# Mutations in a minibinder against Lymphocyte antigen 96

The target is Lymphocyte antigen 96.

Target sequence: MLPFLFFSTLFSSIFTEAQKQYWVCNSSDASISYTYCDKMQYPISINVNPCIELKRSKGLLHIFYIPRRDLKQLYFNLYITVNTMNLPKRKEVICRGSDDDYSFCRALKGETVNTTISFSFKGIKFSKGKYKCVVEAISGSPEEMLFCLEFVILHQPNSN

Starting binder sequence: PNNLIAAAAFILAIVLAIQEKRLRKRIRERLRAEGREDIDEDEVDDLLEEEKFRIIQEYVEQAQ

All structures are computed rather than measured, and every change in binding reflects how a structure prediction model scores that variant's interface.

## Helix 1 and the surrounding target loops

The first mutant, Q19->K in binder helix 1, is superior to the starting design by the score. Q19 hydrogen-bonds to target E92, whereas K19 forms a salt bridge with it and adds a hydrogen bond to the backbone of target V93. A positive charge appears to suit this acidic strand residue better than a neutral amide. This mutant becomes the baseline.

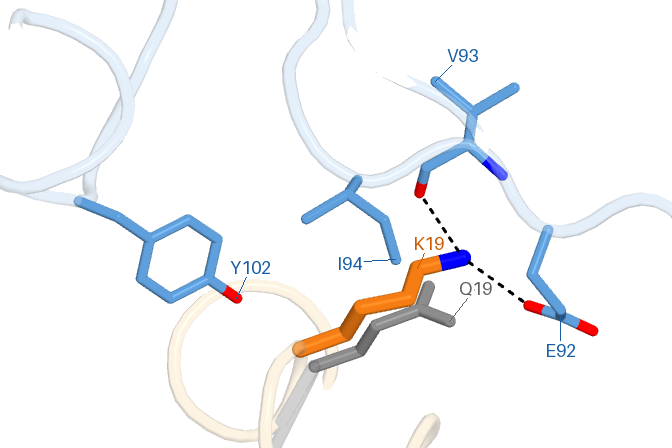
Q19->K beside target E92, V93, I94 and Y102, with the old side chain in gray, the new one in orange and target residues in blue. Each close-up shows one of several predicted models, with close polar atoms joined by dashes; the description keeps to bonds found in a majority of the models.

Combining L4->F and A7->P in helix 1 with E50->A in helix 2 leaves the score essentially unchanged. Binder L4 only grazes the target, and neither F4 nor either residue at position 50 makes a lasting contact. P7 rests against target F126 and Y131 as A7 does, perhaps because proline is more easily accommodated near the start of a helix. The baseline is kept.

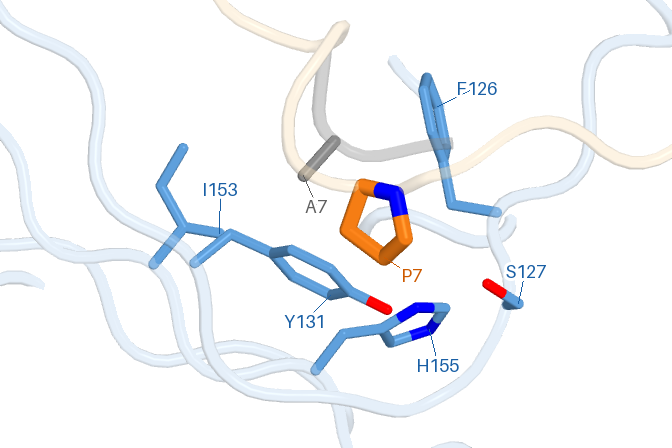
A7->P with target F126, S127, Y131, I153 and H155.

The mutant carrying A13->Y, V15->W and L16->H is far inferior by the score, and the model cannot place it reliably. In the baseline, binder A13 lies against target F121, V15 meets target F76, L78 and E92, and L16 hardly reaches the target. Large rings may not fit in the middle of helix 1, although the three mutations cannot be separated.

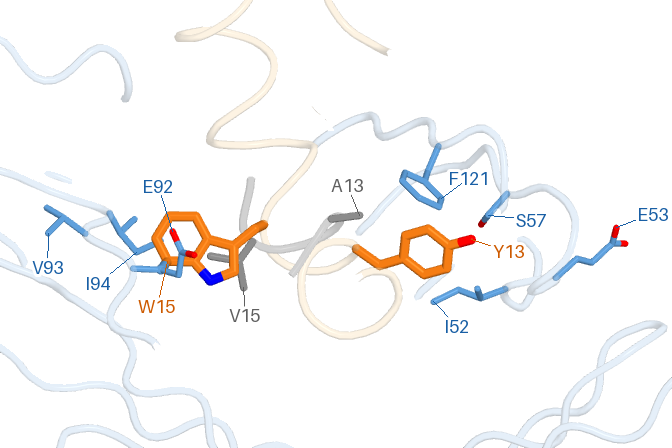
V15->W and A13->Y with target I52, E53, S57, E92, V93, I94 and F121.

A6->S with A13->S is far superior by the score. Binder S6 keeps the alanine's contact with target F126, adds one with Y131, and hydrogen-bonds to both the side chain and the backbone of target S127. Binder S13 touches target F121 just as A13 does. The new bonds suggest that S6 anchors the helix to this loop, though neither serine is tested alone. Both enter the baseline.

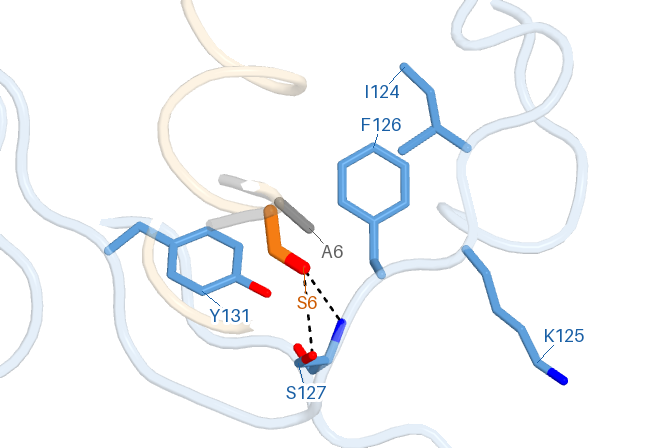
A6->S with target I124, K125, F126, S127 and Y131.

## The hydrophobic face of helix 1

On its own, A8->D makes the design far inferior by the score. Binder A8 just brushes target I80 and L87. D8 presses against target V82 and L87, while binder L4 loses its contacts with target V82, M85 and L87. The likely cost is a carboxylate placed on a nonpolar patch with no countercharge, together with the displaced leucine.

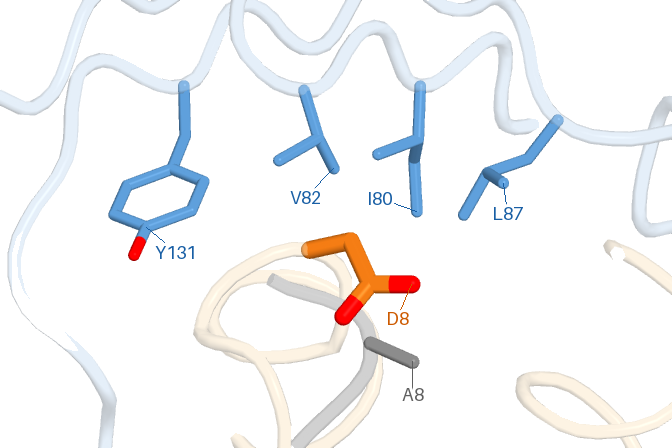
A8->D with target I80, V82, L87 and Y131.

The pair F10->M and I18->V also proves far inferior to the baseline. Binder M10 retains the phenylalanine's target partners, L54, F121, F126 and I153, and adds Y131. The shorter V18 keeps target I117 but exchanges L61 for F104, and binder S6 loses its bond to the target S127 backbone. A flexible methionine and a smaller valine may fill the pocket less well, even while touching much of the same surface.

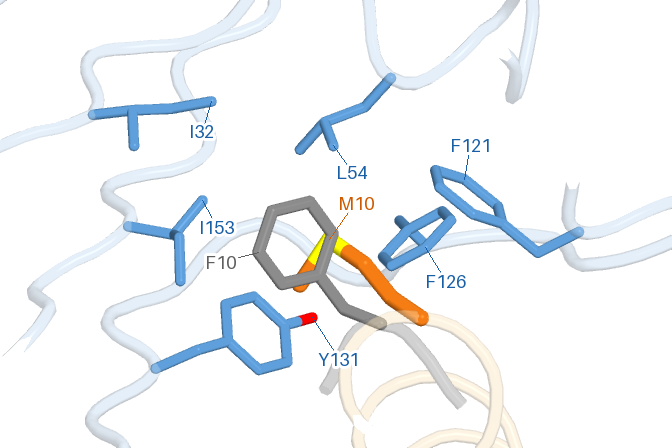
F10->M with target I32, L54, F121, F126, Y131 and I153.

With A8->L, V15->E and the helix 2 mutation K52->E, the mutant is far inferior by the score. The binder shifts on the target. Its E15 forms a salt bridge with target R90, but gives up the valine's contact with L78 and sits near the like charge of target E92. Binder L8 finds no stable partner, and E52 meets target K122. Repulsion and lost hydrophobic packing at position 15 plausibly outweigh the new ion pair.

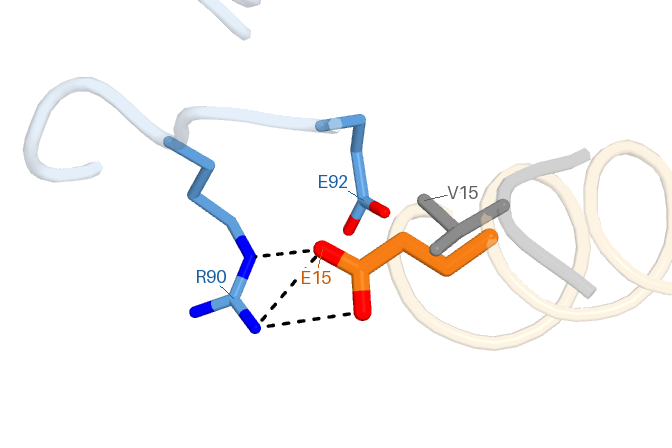
V15->E with target R90 and E92, the old binder being laid onto the new pose.

## Contacts at either end of helix 1

N2->P together with K19->L is far inferior by the score. Binder position 2 skims target S127 as either residue. L19 lies against target I94 and Y102, but it cannot keep the lysine's salt bridge to E92 or its hydrogen bond to the V93 backbone. Those losses are the more probable cause, in line with the earlier gain from lysine.

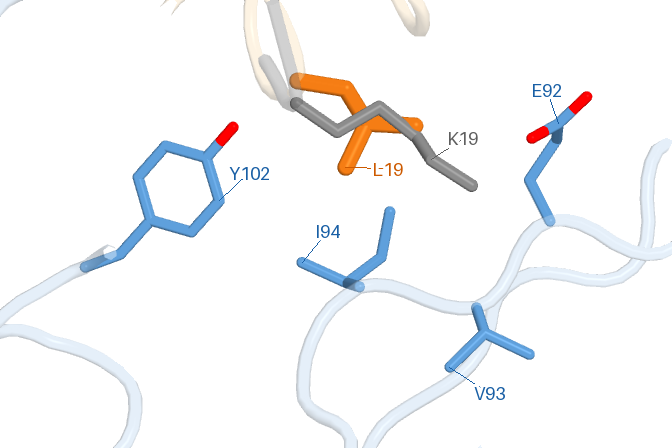
K19->L with target E92, V93, I94 and Y102.

The mutant with S6->A, K19->Q and K25->R scores as far inferior. Binder A6 cannot hydrogen-bond to target S127, and Q19 reduces the salt bridge with target E92 to a hydrogen bond. Binder R25 keeps the lysine's salt bridge with target D101 but approaches the positive R96. The result fits a role for both S6 and K19, without showing the share of each.

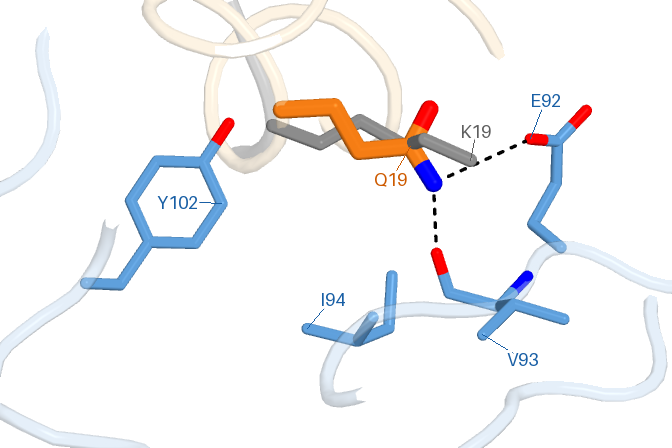
K19->Q with target E92, V93, I94 and Y102.

Pairing S6->A instead with F10->L and K21->R again yields a far inferior score. The bonds to target S127 disappear, and binder L10 reaches target I52 but loses the aromatic neighbor F126. Binder R21 largely reproduces the lysine's contacts with target D101 and Y102. A weaker hold on the loop carrying F126 and S127 is a reasonable explanation.

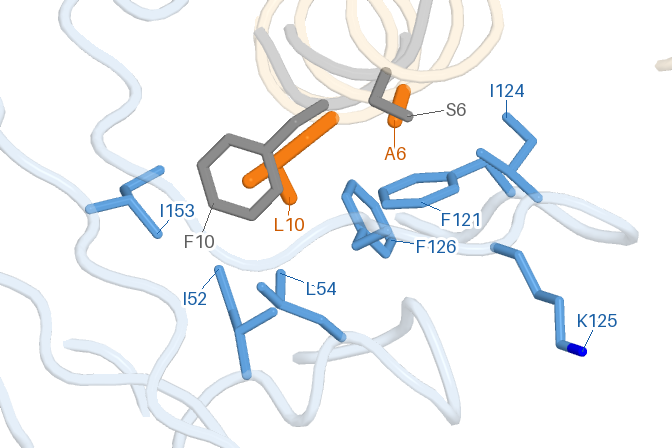
F10->L and S6->A with target I52, L54, F121, I124, K125, F126 and I153.

## The flanks of helix 1 and the adjoining helix

By the score, A17->G with I55->A is comparable to the baseline, which stays in place. Binder G17 loses the methyl group that rests on target F119, and position 55 in helix 2 only grazes target R90 before and after. Neither original side chain seems essential, though new contacts from binder V15 and I18 to target F76 may compensate.

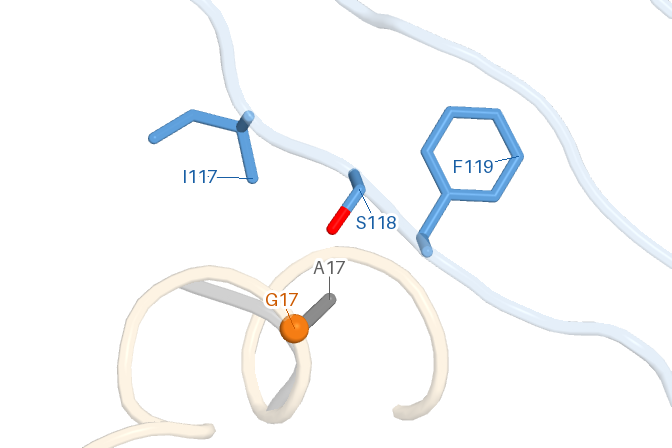
A17->G with target I117, S118 and F119.

F10->R combined with Q62->V in helix 2 is inferior by the score. Binder R10 gives up target L54, F121, F126 and I153 and touches only I124, as might be expected of a charge excluded from a hydrophobic pocket. Binder S6 also loses its bond to the target S127 backbone. V62 settles more closely on target P88, which evidently does not make up the difference.

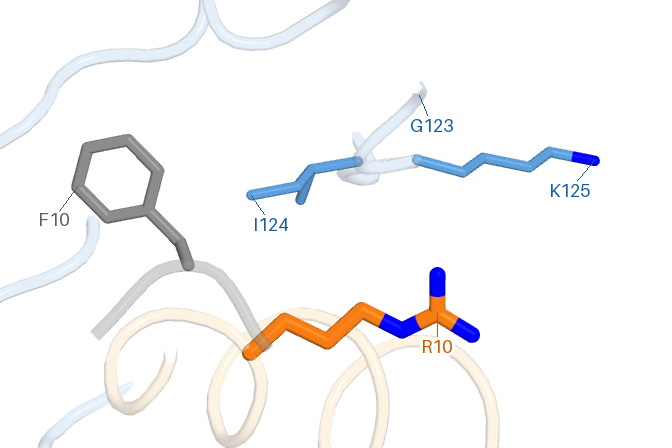
F10->R with target G123, I124 and K125, the old binder being laid onto the new pose.

The combination of A17->P, R22->L and I55->L is far inferior by the score and gives no dependable placement on the target. In the baseline, binder R22 forms a salt bridge with target D101 and a hydrogen bond to the I94 backbone, which a leucine side chain cannot supply. Proline may also kink helix 1 where A17 meets target F119. Either seems a likelier cause than the conservative mutation at 55.

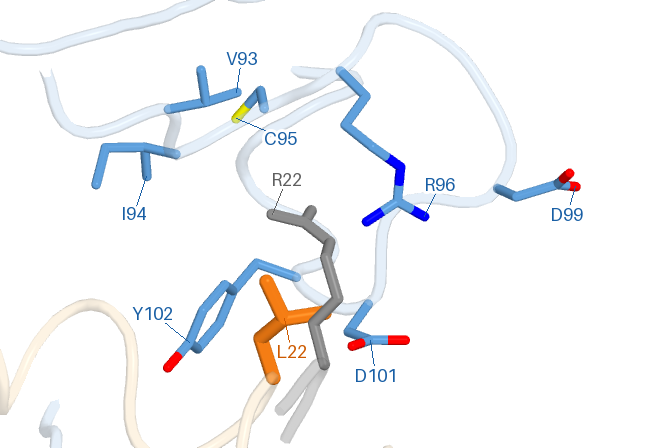
R22->L with target V93, I94, C95, R96, D99, D101 and Y102.

A7->E with A17->G is inferior to the baseline by the score. Binder E7 keeps the contact with target Y131 and adds V82, placing a charge against nonpolar surface, while neighboring S6 loses its bond to the target S127 backbone. Binder G17 again has little contact with the target. Since that glycine is tolerated in an earlier mutant, the glutamate is the more likely liability.

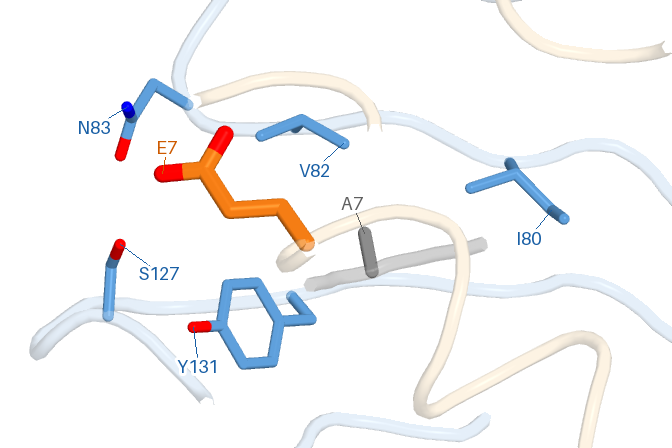
A7->E with target I80, V82, N83, S127 and Y131.

## Helix 2 and the N-terminal half of helix 1

The mutant bearing I11->V, I55->D and Q62->E is superior by the score. Binder V11 preserves the isoleucine's contacts with target I80 and C133, and E62 remains at the fringe of target P88. Binder D55 turns a glancing contact with target R90 into a salt bridge, despite lying near target E92. That bridge is the most evident source of the gain, but it is not isolated. All three mutations join the baseline.

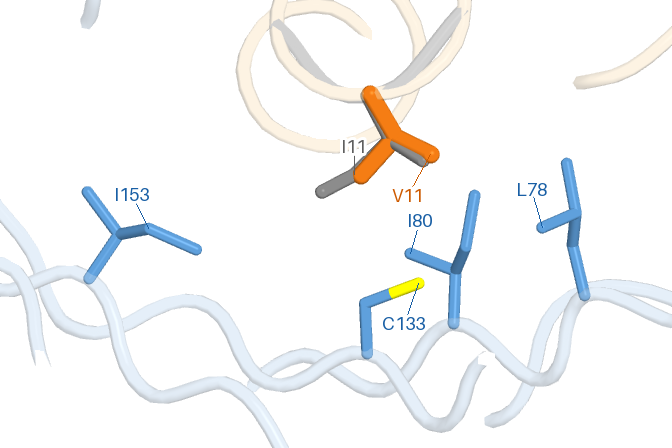
I11->V with target L78, I80, C133 and I153.

N3->A with F53->M is level with the baseline by the score. Binder A3 loosens the asparagine's contact with target V82, while M53 in helix 2 reaches target I124, where F53 has no lasting partner. These peripheral changes may be unimportant or may cancel, and neither is retained.

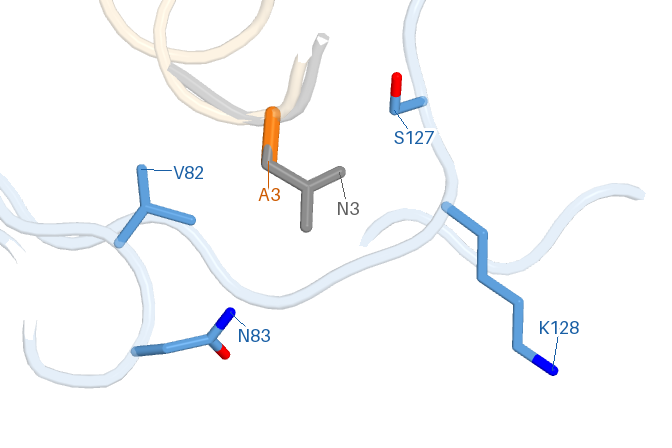
N3->A with target V82, N83, S127 and K128.

## The complete interface

The best design carries A6->S, I11->V, A13->S, Q19->K, I55->D and Q62->E. It is far superior to the starting design by the score, and its interface is predicted with confidence.

Final binder sequence: PNNLISAAAFVLSIVLAIKEKRLRKRIRERLRAEGREDIDEDEVDDLLEEEKFRDIQEYVEEAQ

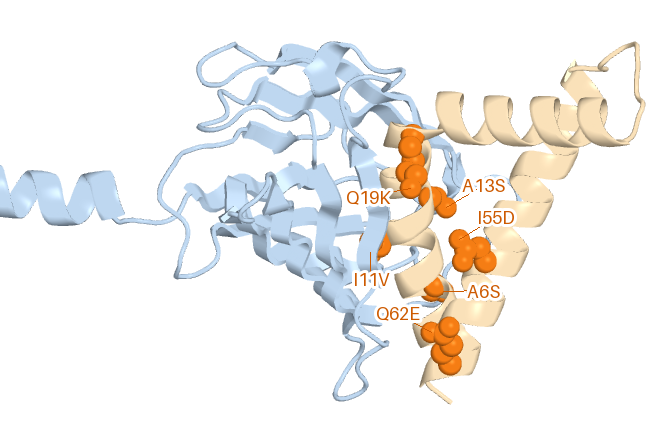
The whole final complex, with the target in pale blue, the binder in pale orange and the side chains that differ from the start as orange spheres.

The predictions favor a helix that lays nonpolar side chains into the target's hydrophobic pocket. Binder position 10 does best as phenylalanine, among target I52, L54, F121, F126 and I153. Aliphatic residues at binder positions 11, 15 and 18 cover target I80, L78 and I117, respectively, and L4 covers target V82, M85 and L87. In helix 2, the unmutated Y59 rests on target I80, L87, P88 and R90.

Around this core, the predictions favor matched polar partners: binder S6 for target S127, K19 for target E92, and D55 for target R90. Binder R22 and K25 stay positive opposite target D100 and D101. Of these, only K19 is supported by a single mutation.

They disfavor aspartate at binder position 8 and, judging from combined mutants, charges at 7, 10 and 15, bulky rings at 13 and 15, and proline at 17 together with leucine at 22. Added contacts alone do not improve predicted binding, which appears to depend on matching each side chain to the size and polarity of its site.